Designing a minibinder for a pyridoxamine 5'-phosphate oxidase-related FMN-binding protein

A phenylalanine on a strand is the only aromatic residue in our site, which also takes in a short helical stretch and neighbouring loops. The target is a pyridoxamine 5'-phosphate oxidase-related FMN-binding protein, or possibly one domain of it. Every structure and outcome here reflects a computer model's view of the interface, and none is a laboratory measurement.

The target sequence: MMFEHADGQPVLELTDEQSWELLEGTKHGRLVVSVAGEPDIFPVNYVTAGRKIYLRTAPGNKLAQLTINSKVLFETDGILSDQAWSVVLRGSARVLSNSAELEKVEALGLKTWVPTLKDFYVEIDPSSVSGRHFNFGEQPEREI

The starting binder, a helical chain of 86 residues: SSQMKLLKALLDKLANAPDEEAYPIFRTAFNLLLQIRRRMKEEGDEDDEEDEKFLEKYFRLFRRFADVDEDEFDPEKIKALVRANQ

Backbone model:
Amino acid sequence: MMFEHADGQPVLELTDEQSWELLEGTKHGRLVVSVAGEPDIFPVNYVTAGRKIYLRTAPGNKLAQLTINSKVLFETDGILSDQAWSVVLRGSARVLSNSAELEKVEALGLKTWVPTLKDFYVEIDPSSVSGRHFNFGEQPEREI
Amino acid sequence: SSQMKLLKALLDKLANAPDEEAYPIFRTAFNLLLQIRRRMKEEGDEDDEEDEKFLEKYFRLFRRFADVDEDEFDPEKIKALVRANQ
């Protein structure tokens, strides 16, 4: 098991340190944005540095929405045969434009698949992080 | 369209932004404007004359800032242009 649970408890609430270990060890997640109460969700590749989330995005609705409303959710998870985990992060998104910031983020290994497209880089500064780990355990046998 | 609502919201945000935030908001807004304008030309969706006039107005206003680097970007001038055309 990745984390120890109290006696028989199927769900463990993770500390911030444990949650960040999972965030730092994962490269794919989901970004949730909203404008005027209308949410949208996008799969994203990301990297971490200094307990912040960095992602690269093409121009489009996602970029517009997070620029209008910087309050975002970020989620990632992992599912194994006998356990699972999820981390939900709340934060503020900012489109990076400063050349020094762009150099730092590019050094983190956020790479483009199409070098002729202009990319936008986004930093998520977290306000809260919440993680959970699940032991699946054995399912009870069902009587016929 | 839903993209036109997003563009209008970005322009409102740009008009009220602190100077240090204006450049990335402008870039986001202008890029979205170009995407909407290209889509309307390709699809021939010309039924909404108000949207077409809105897009051409802001395209004309903004294109002069398209190649300006961040350190040459004048946030007060851009915000004044947006406010004057709201």
């Amino acid at each position: 098991m990745m984390f120890e649970h109290a006696d028989g408890q199927p769900v463990l609430e993770l500390t911030d340190e444990q949650s960040w270990e999972l965030l730092e060890g994962t490269k794919h997640g989901r970004l949730v944005v909203s404008v005027a109460g209308e949410p949208d969700i996008f799969p994203v590749n990301y990297v971490t540095a200094g307990r912040k989330i960095y992602l690269r995005t093409a121009p489009g609705n996602k970029l517009a929405q997070l620029t209008i409303n910087s309050k975002v959710l970020f989620e990632t998870d992992g599912i194994l045969s006998d356990q699972a985990w999820s981390v939900v992060l709340r934060g503020s998104a900012r489109v990076l434009s400063n050349s020094a910031e762009l150099e730092k983020v590019e050094a983190l290994g956020l790479k483009t698949w199409v070098p002729t497209l202009k990319d936008f880089y986004v930093e998520i500064d977290p306000s809260s992080v919440s993680g959970r780990h699940f032991n699946f355990g054995e399912q009870p046998e069902r009587e016929i | 369209s839903s993209q036109m609502k997003l563009l209008k919201a970005l322009l409102d945000k740009l008009a009220n932004a602190p100077d240090e935030e204006a450049y990335p908001i402008f870039r986001t807004a202008f890029n979205l404007l170009l995407q909407i304008r290209r889509r309307m030309k390709e699809e021939g969706d010309e039924d909404d004359e108000e949207d077409e006039k809105f897009l051409e107005k802001y395209f004309r206003l903004f294109r002069r800032f398209a190649d300006v680097d961040e350190d040459e970007f004048d946030p007060e001038k851009i915000k004044a242009l947006v406010r004057a055309n709201q």

That phenylalanine is the target's Phe120. The binder's second helix runs past it and the target's Pro59, while its first helix lies along the target's helical stretch from Asn61 to Ile68. Every replacement is made in the binder, and each variant is built on the running best and compared with it.

What happens with threonine in place of Leu10 and serine in place of Tyr23? Leu10 rests against the target's Ala64, Thr67 and Ile68, and Tyr23 against its Ser97. Predicted binding is greatly reduced, and the binder has no reliable placement. Both replacements trade a large side chain for a small polar one, probably giving up buried surface, though we cannot separate their effects.

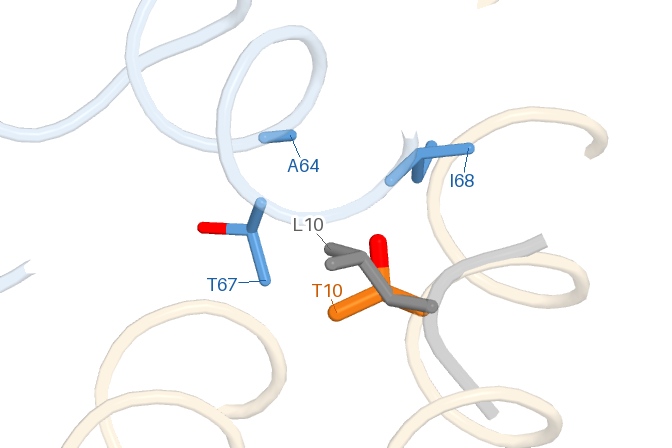
Threonine in place of Leu10 near Ala64, Thr67 and Ile68, with the old side chain gray, the new one orange and the target's residues blue. Here and below, any dashes link polar atoms that lie close in one sampled model; some don't hold up in repeat predictions, and the text doesn't count them.

What about alanine in place of Asn31, which touches the target's Pro59? This variant is expected to be a much stronger binder and becomes the running best. Ala31 meets both Pro59 and Phe120. An amide is costly to bury without a hydrogen-bond partner, so removing it from beside two nonpolar rings is a likely source of the gain. Alanine also favors a helix.

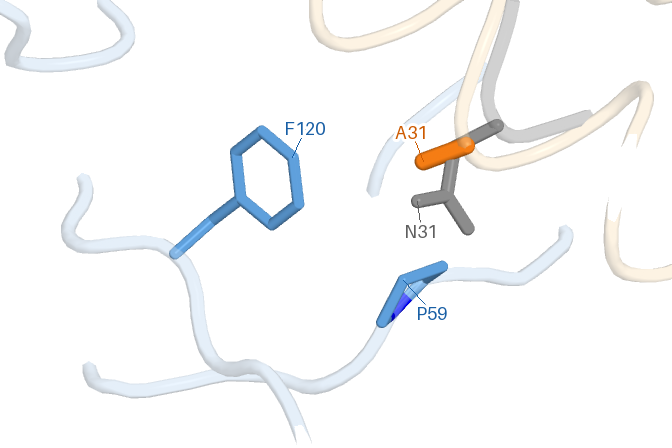
Alanine in place of Asn31, with the target's Pro59 and Phe120.

How does the binder fare with lysine in place of Ala9, methionine in place of Arg27, asparagine in place of Gln35 and aspartate in place of Glu70? On the target, Ala9 touches Ile68 and Arg27 touches Phe120, while Gln35 hydrogen-bonds to the Pro59 backbone and Glu70 to Ser97. The variant comes out behind in the prediction. Lys9 adds the target's Val35 and Met27 keeps Phe120, but Asn35 and Asp70 only graze the surface. Each is one carbon shorter than before, perhaps too short for its hydrogen bond.

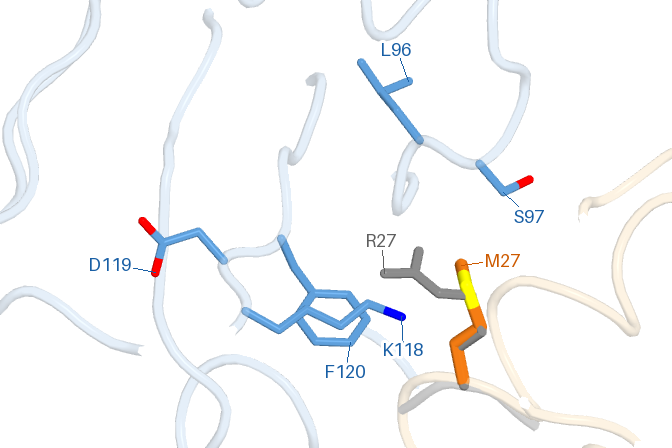
Methionine in place of Arg27, with the target's Leu96, Ser97, Lys118, Asp119 and Phe120.

Suppose we put asparagine in place of Leu6, alanine in place of Ile25, methionine in place of Arg27 and arginine in place of Glu70: what follows? Leu6 covers the target's Asn61, Ala64, Gln65 and Ile68, Ile25 touches Thr67, and the other two meet Phe120 and Ser97. The combination is predicted to impair binding severely, leaving no trustworthy pose. Stripping nonpolar bulk from both helices is a plausible cause, although any of the four could contribute.

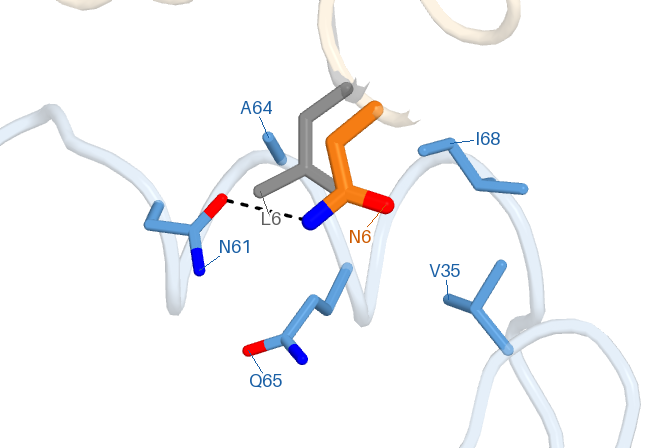
Asparagine in place of Leu6, with the target's Val35, Asn61, Ala64, Gln65 and Ile68.

What do asparagine in place of Pro24 and glutamine in place of Glu70 bring? Pro24 lies against the target's Val95 and Ser97, and Glu70 hydrogen-bonds to Ser97. Predicted binding is essentially unchanged, so the running best stays. Asn24 forms hydrogen bonds to the Val95 backbone and Ser97, and Gln70 keeps its bond to Ser97. New hydrogen bonds may merely repay the cost of leaving water.

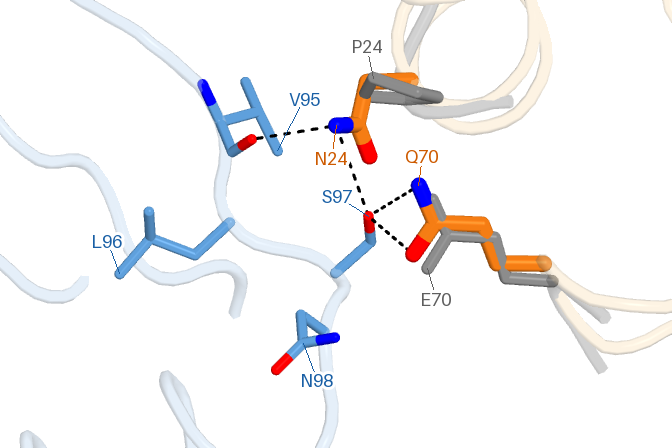
Asparagine in place of Pro24 and glutamine in place of Glu70, with the target's Val95, Leu96, Ser97 and Asn98.

And tyrosine in place of Gln35, the residue that hydrogen-bonds to the target's Pro59 backbone? We get a weaker predicted binder. Tyr35 finds no lasting contact, so the bond seems to be lost with little in return, even though the binder's Arg27 gains one to the target's Leu96 backbone.

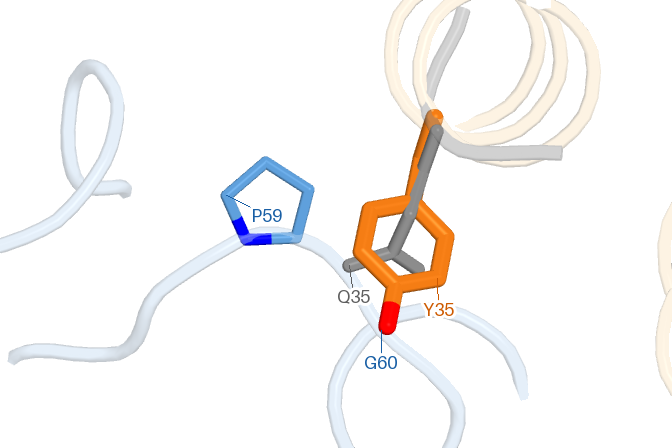
Tyrosine in place of Gln35, with the target's Pro59 and Gly60.

What if tyrosine in place of Gln35 comes with methionine in place of Ala9, valine in place of Thr28 and leucine in place of Phe62? Gln35 has its bond to Pro59, Ala9 touches the target's Ile68, and Thr28 sits against Leu63 and hydrogen-bonds to Thr67. Phe62, on the third helix, has no regular contact. Predicted binding is improved, and all four replacements pass into the running best.

Met9 spans the target's Val35 and Ile68. Val28 touches Leu63, Thr67, Val95 and Phe120, while Tyr35 and Leu62 make no persistent contact. Valine has nearly threonine's shape, with a methyl for the hydroxyl, which should suit this largely nonpolar hollow. Since Tyr35 alone was a setback, the gain probably comes from its companions, though none is tested alone.

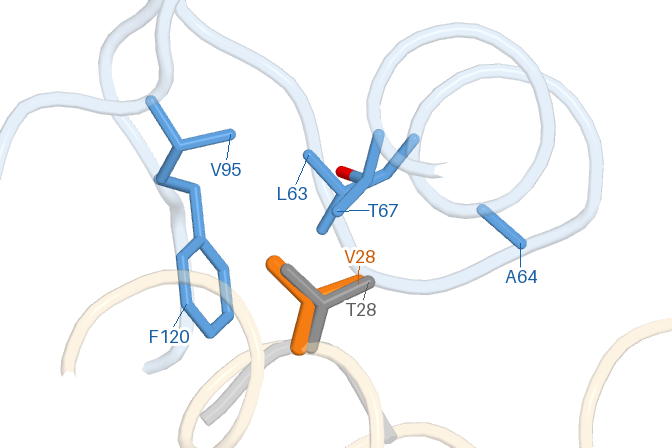
Valine in place of Thr28, with the target's Leu63, Ala64, Thr67, Val95 and Phe120.

What comes of threonine in place of Asp69, a loop residue with no regular target contact? The prediction stays about level, and the replacement is not kept. Thr69 also stays clear of the target, so the charge here seems to matter little.

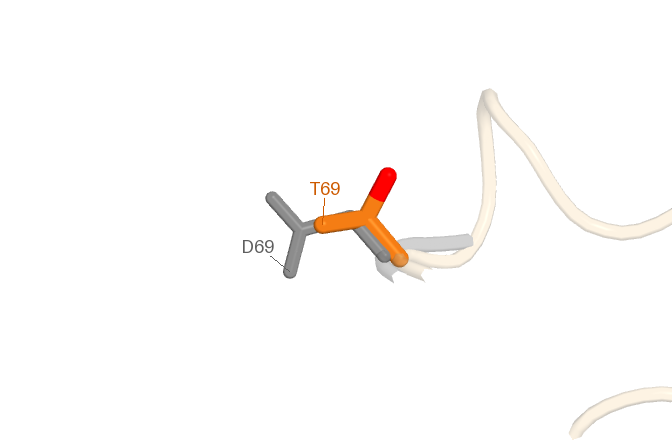
Threonine in place of Asp69, with no target residue near enough to be drawn.

Where do we land with serine in place of Gln3, leucine in place of Lys13, tyrosine in place of Val28 and methionine in place of Ala31? Gln3 hydrogen-bonds to the target's Asn61, and Lys13 to the backbone of Thr67 and Ile68. Val28 occupies the hollow, and Ala31 meets Pro59 and Phe120. This variant falls far behind in the prediction. The binder shifts: Ser3 loses contact, Leu13 meets the target's Val11 and Phe134, and Tyr28 and Met31 end up by Glu75. Tyrosine may be too large for the hollow, and the original hydrogen bonds of Gln3 and Lys13 are gone too.

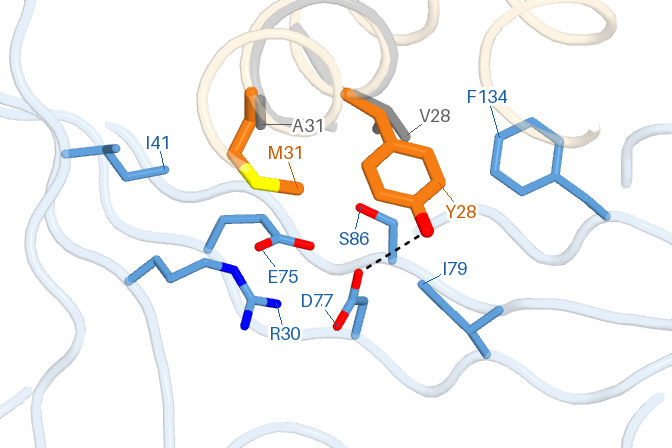
Tyrosine in place of Val28 and methionine in place of Ala31, with the old binder overlaid on the new pose near the target's Glu75, Asp77, Ser86 and Phe134.

How about serine in place of Pro24, which touches the target's Val95, and tyrosine in place of Ala31, beside Pro59 and Phe120? Predicted binding holds roughly steady, and neither is adopted. Ser24 keeps Val95, and Tyr31 keeps both rings and adds Lys118, although the binder's Arg27 now sits near that like charge. Position 31 apparently has room, which suggests that alanine's advantage over asparagine is more than small size.

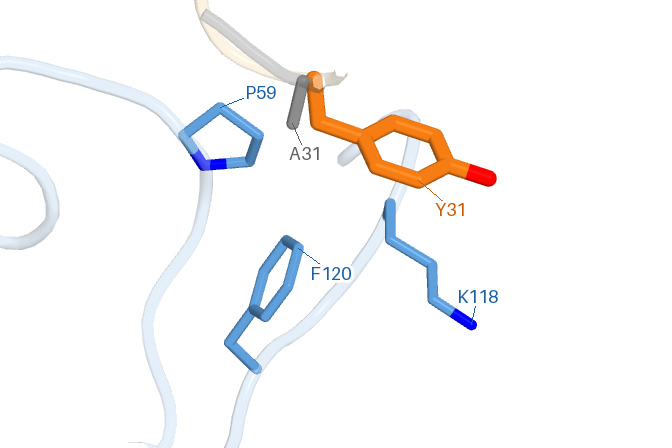
Tyrosine in place of Ala31, with the target's Pro59, Lys118 and Phe120.

What is the effect of methionine in place of Leu6, valine in place of Leu10, valine in place of Lys13 and alanine in place of Glu70? The leucines cover the target's helical stretch, Lys13 bonds to its backbone, and Glu70 bonds to Ser97. The set is predicted to impair binding. Met6 loses Asn61 and Ile68, Val10 loses Thr67, and the hydrogen bonds from positions 3, 13 and 70 vanish. The binder's Leu32 picks up Gly60 and Ala64, apparently too little to compensate.

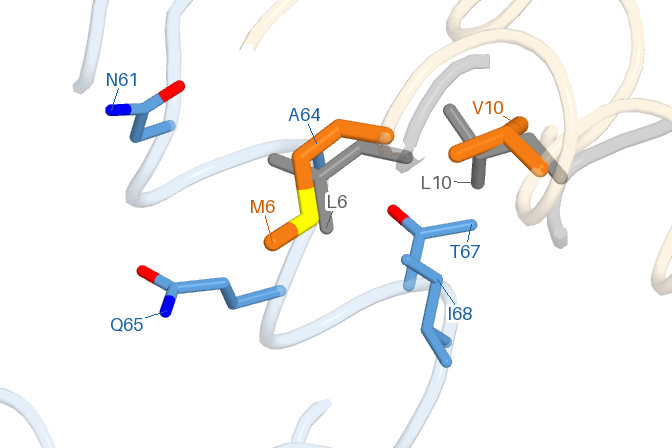
Methionine in place of Leu6 and valine in place of Leu10, with the target's Asn61, Ala64, Gln65, Thr67 and Ile68.

Now what of methionine in place of Leu10 and tyrosine in place of Val28? Both old residues touch the target's Thr67, Leu10 alongside Ala64 and Ile68, and Val28 from within the hollow. A far weaker binder is expected, with no dependable pose. Tyr28 has now appeared in two large setbacks, which points to crowding, though Met10 may share the responsibility.

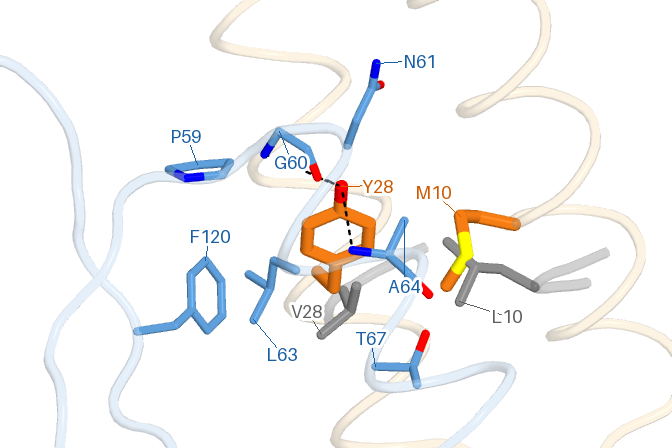
Tyrosine in place of Val28 and methionine in place of Leu10, with target residues including Leu63, Ala64, Thr67 and Phe120.

What do you expect from tryptophan in place of Met9 and isoleucine in place of Val28? Met9 bridges the target's Val35 and Ile68, and Val28 contacts Leu63, Thr67, Val95 and Phe120. Predicted binding drops sharply, and the binder cannot be placed with confidence. Isoleucine adds only one carbon, so either the hollow is very snug or the broad tryptophan ring fits poorly; this pair cannot tell us which.

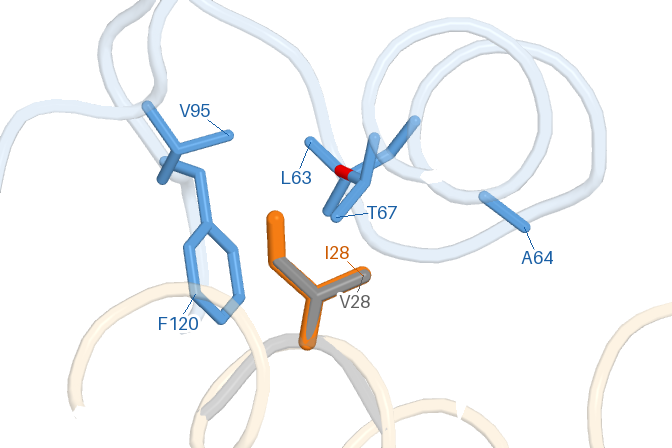
Isoleucine in place of Val28, with the variant overlaid on the earlier design's pose beside the target's Leu63, Ala64, Thr67, Val95 and Phe120.

And if we take methionine in place of Ile25, which leans on the target's Thr67, with glutamine in place of Val28 in the hollow? The variant comes out well behind in the prediction, again without a credible pose. Glutamine is both longer and more polar than valine, probably an awkward match for these surroundings, but Met25 could also contribute.

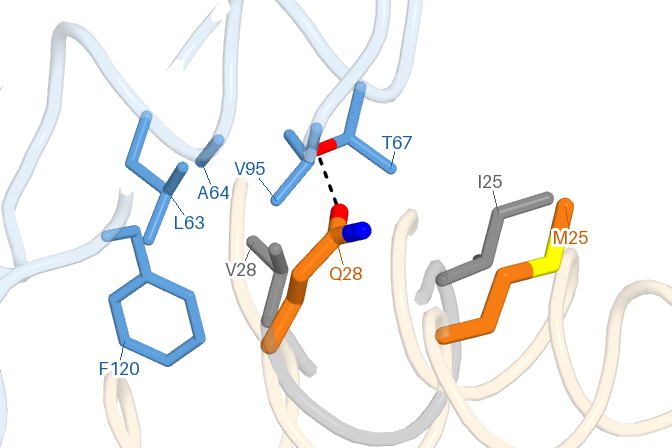
Glutamine in place of Val28 and methionine in place of Ile25, with the target's Leu63, Ala64, Thr67, Val95 and Phe120.

What happens with leucine in place of Ser1 and phenylalanine in place of Leu32? Ser1 has no consistent contact, and Leu32 just brushes the target's Ala64. The pair is predicted to improve binding, and both join the running best. Leu1 reaches the target's Val35, and Phe32 lies over Gly60 and Ala64, whose tiny side chains plausibly leave room for a flat ring. Tyr35 now settles against Pro59 and Gly60, while Leu6 lets go of Ala64 and Lys13 no longer rests on Ile68. Either replacement, or both, may explain the gain.

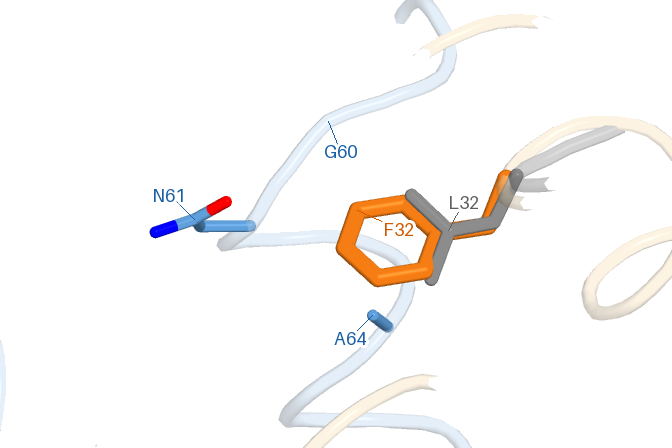
Phenylalanine in place of Leu32, with the target's Gly60, Asn61 and Ala64.

How do glutamate in place of Tyr23, which rests on the target's Ser97, and lysine in place of Arg38, which has no regular contact, compare? Predicted binding is much the same, and the running best stands. Glu23 only skims Ser97 and Lys38 stays free, while Glu70 gains hydrogen bonds to the target's Ser99. The ring at 23 looks dispensable, which turns suspicion toward Thr10 in the first variant.

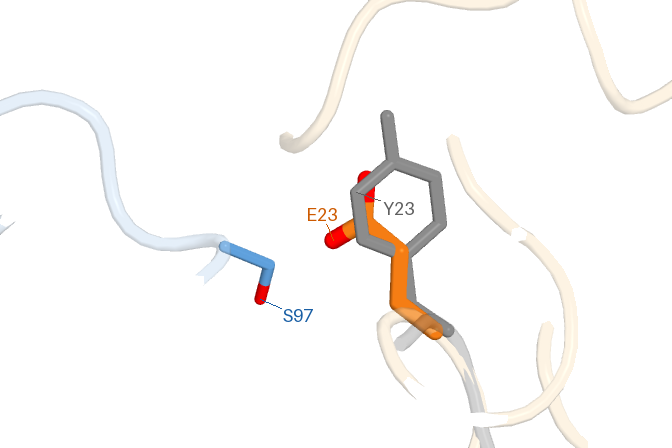
Glutamate in place of Tyr23, with the target's Ser97.

What about methionine in place of Leu6, phenylalanine in place of Tyr23, asparagine in place of Arg27 and tyrosine in place of Phe32? On the target, Leu6 touches Gln65 and Ile68, Tyr23 touches Ser97, Arg27 touches Phe120, and Phe32 covers Gly60 and Ala64. The variant comes out about even in the prediction and is set aside. All those contacts survive, Met6 adds Asn61, Tyr32 hydrogen-bonds to it, and the Leu1 backbone bonds to the target's Glu38. The contacts do not explain why these additions bring no gain.

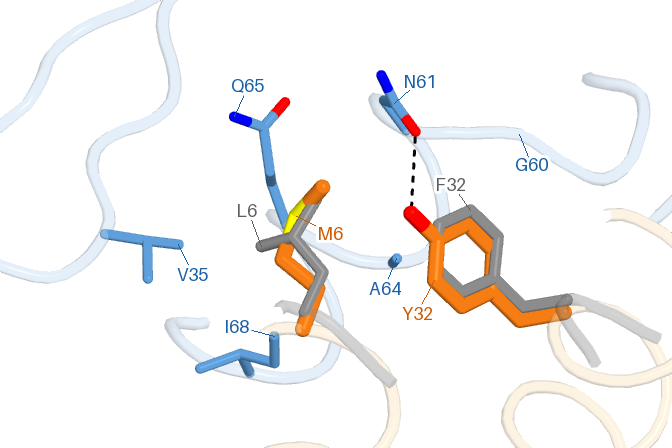
Methionine in place of Leu6 and tyrosine in place of Phe32, with target residues including Gly60, Asn61, Ala64, Gln65 and Ile68.

The best design overall therefore carries Leu1, Met9, Val28, Ala31, Phe32, Tyr35 and Leu62. Its predicted binding is far better than that of the start, and its interface is modelled with confidence.

Its sequence: LSQMKLLKMLLDKLANAPDEEAYPIFRVAFAFLLYIRRRMKEEGDEDDEEDEKFLEKYFRLLRRFADVDEDEFDPEKIKALVRANQ

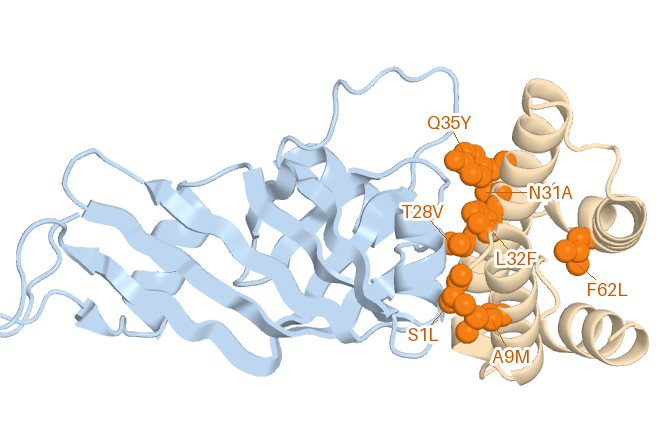
The final complex, with the target pale blue, the binder pale orange and the side chains that differ from the start as orange spheres.

So what does this target want? The predictions favor a nonpolar face across two helices. On the second helix, that means valine at 28 in the hollow formed by the target's Leu63, Thr67, Val95 and Phe120, with Ile25 beside Thr67 and an aromatic ring at 32 over Gly60 and Ala64. Alanine at 31, against Pro59 and Phe120, is the only gain traced to a single replacement, though tyrosine seems tolerated there. On the first helix, they favor leucine at 10 and leucine or methionine at 6 along the target's helical stretch, with Met9 and the terminal Leu1 reaching its Val35.

Around that face, the predictions favor keeping the hydrogen bonds from Gln3 to Asn61, from Lys13 to the Ile68 backbone, and from glutamate or glutamine at 70 to Ser97. Tyr35 meets the target in designs with a ring at 32, while positions 23, 24, 27, 38 and 69 appear more forgiving. They argue against asparagine at 31 and, from combined replacements only, against anything larger than valine at 28, smaller side chains at 6 and 10, and shortening polar side chains until they no longer reach their partners.